# A nanobody interface with molybdopterin-guanine dinucleotide biosynthesis protein B

The target was molybdopterin-guanine dinucleotide biosynthesis protein B from Rhodospirillales.

Target sequence: MRIIGIVGPSGSGKTSLLKLLIPELARRGLRVATVKHSHHGAQPDGPGDPGFEARAAGAVASLVAGPERWIKVCQESVGDEPSLNDVLARLTGADLVLIEGFKRYPHPKIEVHRPSHGRDPLWPTDASVVAVASDAPSLSGLDRPLLALGDIGAVADFLLTHCGFA

Starting nanobody, numbered sequentially rather than by an antibody scheme: QVKLQQSGGGLVQPGGSLRLSCAASESISRFNAMGWYRQAPGNQRELVATIFRGGTANYADSVKGRFTISRDNAKNTVYLQMNNLEPGDTAVYYCNLGLTTRRGRYKGYWGQGTQVTVSS

Computed backbone of the complex, before any changes:
Amino acid sequence: MRIIGIVGPSGSGKTSLLKLLIPELARRGLRVATVKHSHHGAQPDGPGDPGFEARAAGAVASLVAGPERWIKVCQESVGDEPSLNDVLARLTGADLVLIEGFKRYPHPKIEVHRPSHGRDPLWPTDASVVAVASDAPSLSGLDRPLLALGDIGAVADFLLTHCGFA
Amino acid sequence: QVKLQQSGGGLVQPGGSLRLSCAASESISRFNAMGWYRQAPGNQRELVATIFRGGTANYADSVKGRFTISRDNAKNTVYLQMNNLEPGDTAVYYCNLGLTTRRGRYKGYWGQGTQVTVSS
């Protein structure tokens, strides 16, 4: 199982990139999973739902199984937030994991950068950024691959090579 | 087209050292990324180390502190110095040199592979 991070500020186009990248990687025969680190918690259900009520009553976990999918929610103690390795260990059946967040971990990352947004890029100070996807035709001082943000084939080509699939 | 010729490798005891070489048929200053990958029997190919055109290197956690990637632009050669080798380092090692075209496409070139065997 290979991993790659997608990083960049809010509004840089990370979500749009992921929406195009996942089906392209799947079309190339990869089973793709995603990880997202949320600073606001993970709450897929609410009051009235059976799993929510069970956890509110003190259950350490709940699992709701359906005909096409299932959802497991585990309660963690405050301050016992899982590491990236803990989260990855819970994923099975994937060839590639696309990671949003966990940016302080040293895993390889693609940075999404749009110079017109005025945000400082990460790559000058972060060696784990292995390529930059941008709408600019060039980036001053860039010493690693530049990928056209609007060309999903180029991003997928890079990922397959970098992760060792191609 | 670009051709990559690998050399080095062989059989060593645990704790030993090897230096892998990857000689390119063209100037290596053209490439945005240069790297070493390895594939053990029954496993998928995995990244070992990369070096960018500007000299910044990145390493897999399993080799940090033991392996060093470098390059010699005058010889058009990329190197992997492997120290304190362990049986888990046994694999076929491949170099890859890649560049981004003016249209933003990524193109990579593979060496033929070099066997490294660390026997107890």

All structures and binding outcomes described here were predicted by computer, and none was measured in an experiment.

## The aromatic residues of CDR2 and CDR3

The first round made the edit Phe52→Glu in the binder's CDR2, and computed binding went down sharply. The phenyl ring had rested against the target's Val130, Asp143 and Arg144, whereas the glutamate variant could not be placed with confidence. Losing a broad nonpolar surface and bringing a negative charge toward Asp143 probably both counted against it. The starting design remained the parent sequence.

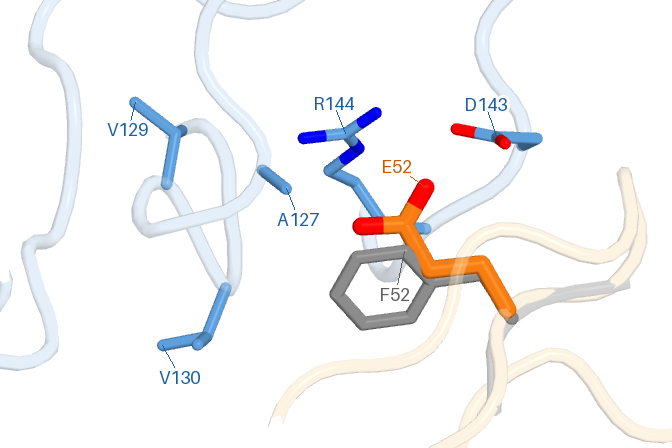
Phe52→Glu laid onto the earlier pose, with the old side chain gray, the new one orange, and target residues including Val130, Asp143 and Arg144 blue. Here and below, any dashes link polar atoms that lie close in one sampled model; the discussion ignores those that don't recur across predictions.

Tyr106→Phe, in CDR3, came out ahead in the prediction in round two and entered the parent sequence. Both rings lay against the target's Pro145 and the helix residues Phe158 and Thr161. With the partners unchanged, a plausible reading was that this largely nonpolar patch suited a ring without a hydroxyl, a group that is costly to bury unless it finds a hydrogen bond.

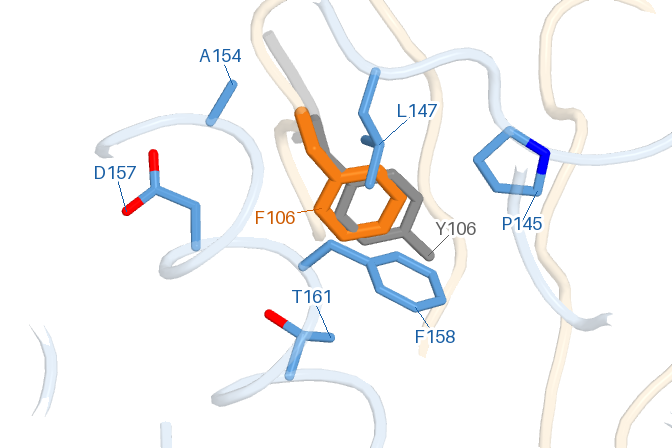
Tyr106→Phe among target residues including Pro145, Phe158 and Thr161.

## CDR1 and the length of CDR2

Round three introduced Met34→Val in CDR1, which was favored by the calculation and carried forward. Neither residue kept a lasting contact with the target, but new contacts appeared elsewhere. The binder's Asn32 formed a hydrogen bond to the backbone of target Arg144, while its Phe52 and Phe106 reached target Ala127 and Asp157, respectively. The shorter, branched valine may have acted indirectly, adjusting how the binding loops sat.

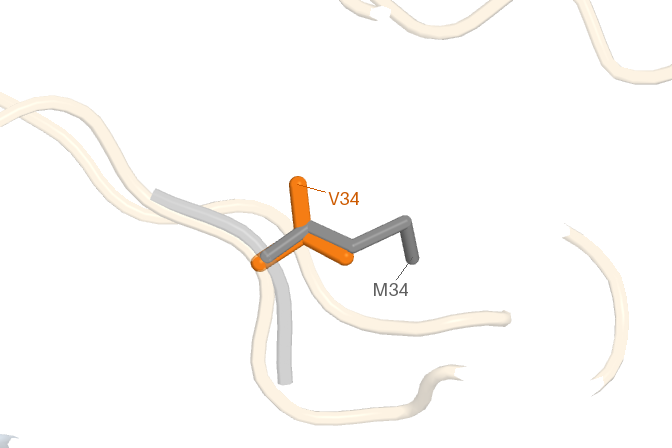
Met34→Val, with no target residue near enough to be drawn.

With Arg53→Leu in round four, the design fell far behind in the prediction. The CDR2 arginine had lain against target Asp143, and their backbones had shared a hydrogen bond. Leucine could in principle have made the same bond, yet no reliable complex emerged. This suggested that the side chain mattered too, perhaps because a positive charge suited the neighboring aspartate better than a branched hydrocarbon did.

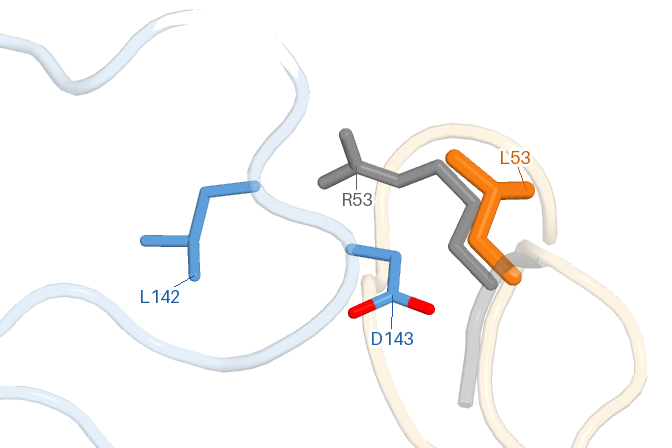
Arg53→Leu superimposed on the earlier pose, beside target Leu142 and Asp143.

Asn58→Asp, in round five, was strongly disfavored by the calculation. The CDR2 asparagine had made a hydrogen bond to the backbone of target Ala127, but aspartate only grazed Ala127 and Ser128. The two side chains are nearly the same shape, so chemistry was the likelier cause: an amide can donate a hydrogen bond to a backbone carbonyl, and a carboxylate cannot.

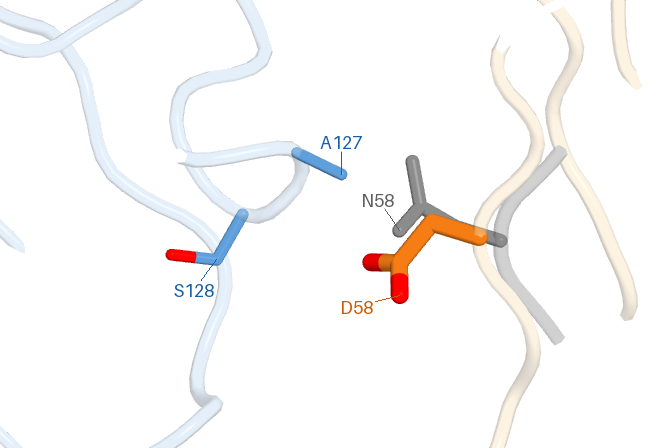
Asn58→Asp next to the target's Ala127 and Ser128.

In round six, Thr56→Ile in CDR2 sent computed binding steeply down. Threonine had made only glancing contact with target Ala127, yet the isoleucine variant had no dependable position on the target. So light a contact did not explain the loss, although the missing hydroxyl or added bulk might have disturbed the loop. None of these three CDR2 edits was kept.

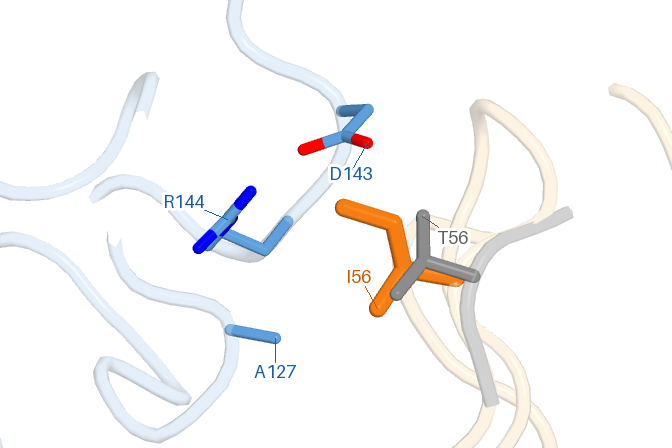
Thr56→Ile laid onto the earlier pose, with target Ala127, Asp143 and Arg144.

## CDR3 beside the target's helix

Round seven tried Phe106→Lys, and the variant came out far behind the parent sequence in the prediction. The ring had been seated among the target's Pro145, Leu147, Asp157, Phe158 and Thr161; with lysine, the placement of the binder became uncertain. Any attraction to Asp157 apparently failed to repay the cost of putting a charge into a mostly nonpolar patch. Phenylalanine stayed.

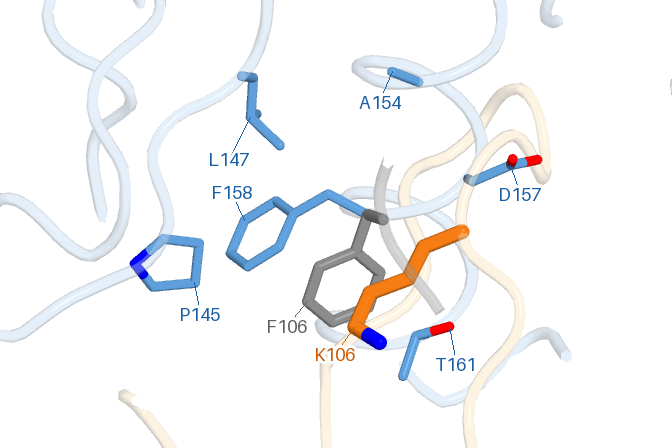
Phe106→Lys overlaid on the earlier pose, amid target residues including Pro145, Leu147, Asp157 and Phe158.

Computed binding went up in round eight with Gly108→Ser, which joined the parent sequence. Glycine had made no persistent contact, and serine merely brushed target Thr161. That touch may have helped, or serine may have steadied CDR3, since it allows the backbone fewer conformations than glycine does.

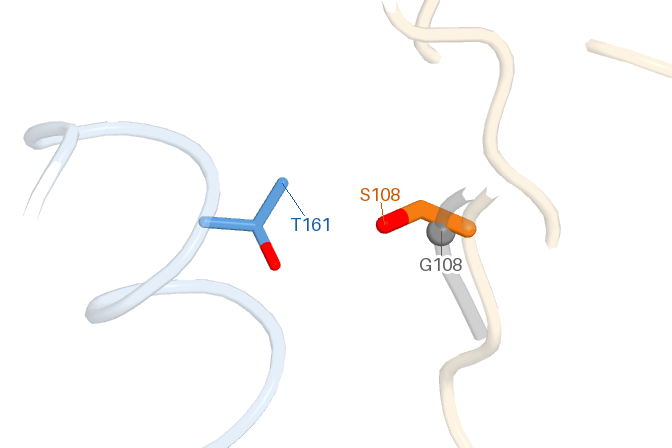
Gly108→Ser beside the target's Thr161.

## The margins of CDR2 and CDR3

Gly54→Ile followed in round nine and was heavily disfavored by the calculation. This CDR2 glycine had just skimmed target Asp143, and the variant yielded no convincing complex. The loop may have needed a backbone shape that comes easily only to glycine, or lacked room for a side chain. The edit was dropped.

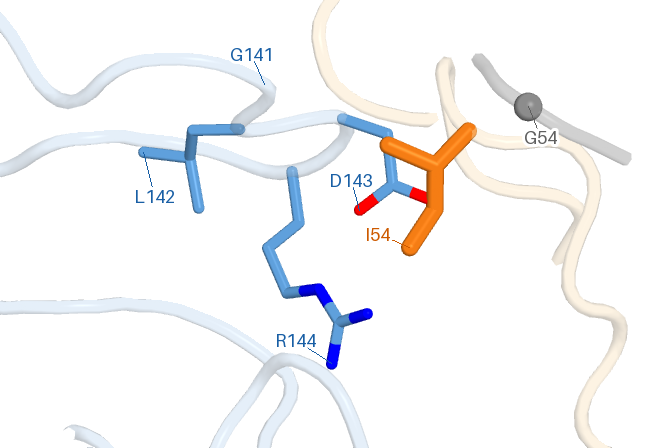
Gly54→Ile laid onto the earlier pose, along target residues Gly141 to Arg144.

Round ten's edit, Thr50→Asn in CDR2, left computed binding about level, and the parent sequence stood. Each of these small polar residues made only marginal contact with target His162, consistent with the lack of change. The binder's Arg105 recovered a salt bridge to target Asp151 seen in the starting design, but with no evident net benefit.

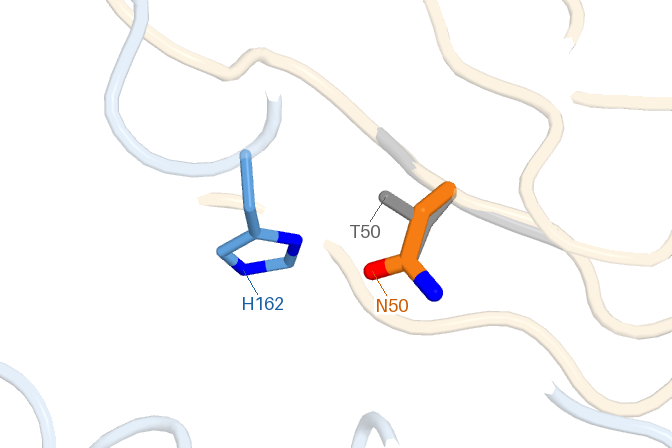
Thr50→Asn near the target's His162.

Round eleven combined Leu99→Tyr and Thr100→Ser in CDR3. The pair came out ahead in the prediction, and both were carried forward. Position 99 had no stable target contact before or after. Ser100 preserved threonine's packing against target Leu146 and its hydrogen bond to that residue's backbone, and it also met Pro145.

Further along the loop, the binder's Gly104 gained a backbone-to-backbone hydrogen bond with target Ala148, Arg105 formed its salt bridge with target Asp151, and Phe106 regained contact with target Pro145. CDR3 seemed to fit more closely along the target's strand, but neither edit was tested alone, so neither could take the credit.

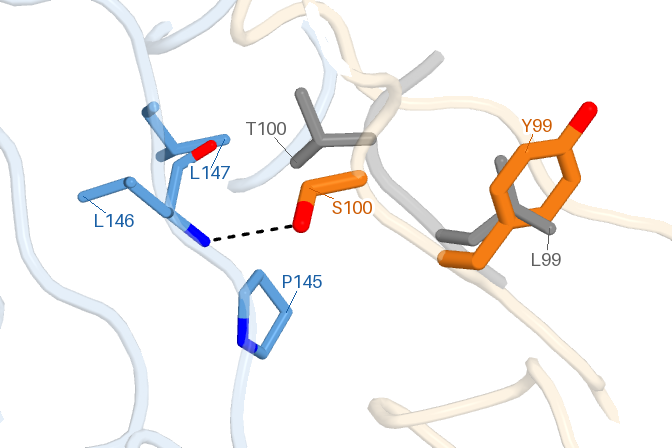
Leu99→Tyr and Thr100→Ser with the target's Pro145, Leu146 and Leu147.

Round twelve paired Gly54→Asp in CDR2 with Arg102→Phe in CDR3, and computed binding dropped a long way. The original residues had only lightly touched target Asp143 and Pro137, respectively, and the variant found no trustworthy placement. A need for glycine at position 54 would fit both this result and the isoleucine result, and repulsion from Asp143 was also possible. Arg102→Phe could have contributed as well, and both edits were discarded.

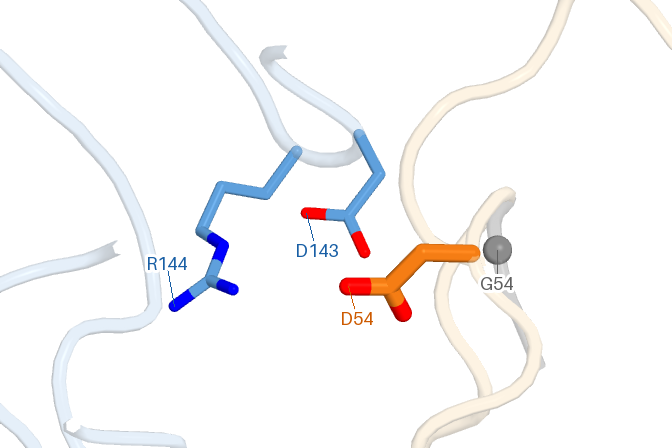
Gly54→Asp superimposed on the earlier pose, beside target Asp143 and Arg144.

Ser108→Glu, in round thirteen, finished far behind in the prediction and was not kept. Serine had sat just within reach of target Thr161, while the glutamate variant gave no well-defined complex. Since serine had improved on glycine, the position appeared to accept a small neutral side chain but not glutamate's length, its charge, or both.

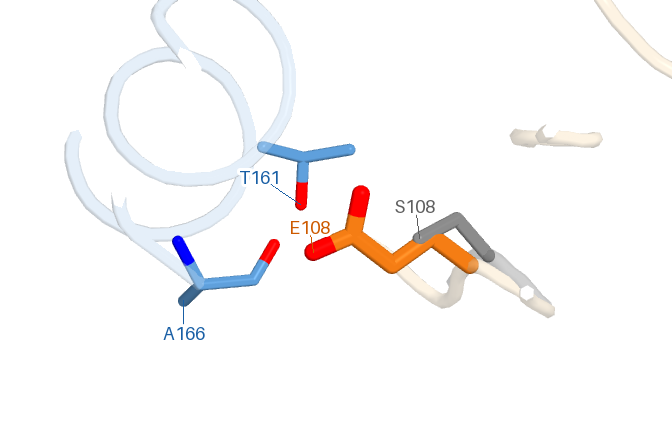
Ser108→Glu overlaid on the earlier pose, with target Thr161 and Ala166.

## The target's Val130 patch and Asp151

The edit in round fourteen was Phe52→Arg, which the calculation disfavored by a wide margin. In the parent sequence the ring covered target Ala127, Val130, Asp143 and Arg144, and with arginine the binder could not be reliably positioned. Charges of both signs had now fared badly here, pointing to a need for nonpolar packing despite the charged target residues nearby. Phe52 was retained.

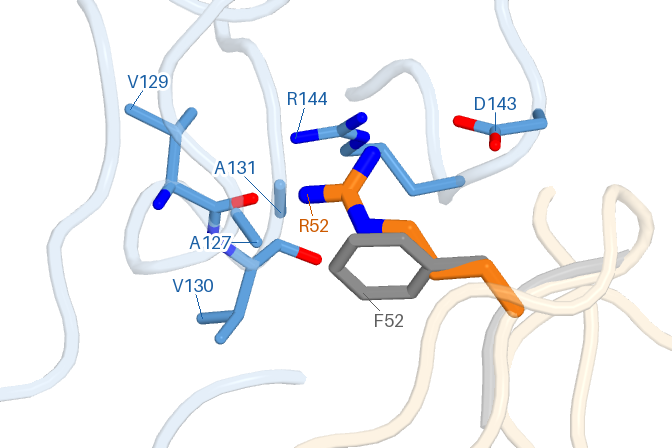
Phe52→Arg laid onto the earlier pose, among target residues including Ala127, Val130, Asp143 and Arg144.

Phe52→Asp and Arg105→Asn came together in round fifteen, and computed binding went down. The binder adopted a different pose. Asp52 lay against target Arg27 instead of the patch around Val130, and Asn105, without arginine's salt bridge to Asp151, only grazed target Phe165 and Ala166. The result agreed with the other losses of Phe52, although the two edits could not be separated. The parent sequence was unchanged.

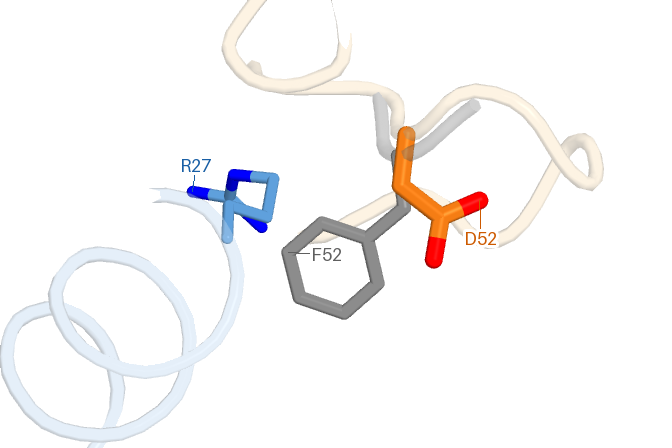
Phe52→Asp beside target Arg27, with the old binder laid onto the new pose.

## The interface as a whole

The best design was the one from round eleven, carrying Met34→Val, Leu99→Tyr, Thr100→Ser, Tyr106→Phe and Gly108→Ser. It came out far ahead of the starting nanobody in the prediction, and its interface was modelled with confidence.

Final sequence: QVKLQQSGGGLVQPGGSLRLSCAASESISRFNAVGWYRQAPGNQRELVATIFRGGTANYADSVKGRFTISRDNAKNTVYLQMNNLEPGDTAVYYCNLGYSTRRGRFKSYWGQGTQVTVSS

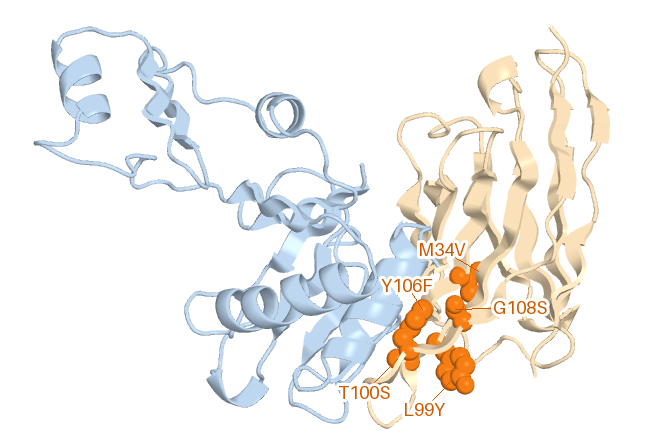
The final complex, with the target pale blue, the binder pale orange, and side chains that differ from the start as orange spheres.

The predictions favored a binder with two nonpolar aromatic anchors: Phe52 on the target's patch around Val130 and Arg144, and Phe106 between target Pro145 and the helix bearing Phe158 and Thr161. Around them, recognition relied largely on hydrogen bonds to the target's backbone, from binder Asn32 to Arg144, Arg53 to Asp143, Asn58 to Ala127, Ser100 to Leu146 and Gly104 to Ala148. Binder Arg105 added a salt bridge to target Asp151. The framework residues Tyr37, Arg45, Leu47 and Trp110 held the target's C-terminal stretch, though no edit tested them.

The favored changes were mostly modest: valine at binder position 34, a ring without a hydroxyl at 106, serine at 108, and Tyr99 together with Ser100. Position 50 accepted threonine or asparagine. The calculations argued against charge at either aromatic anchor, an acidic side chain at 58 or 108, and branched hydrophobic residues in place of Arg53, Gly54 or Thr56, even where the original residue scarcely met the target.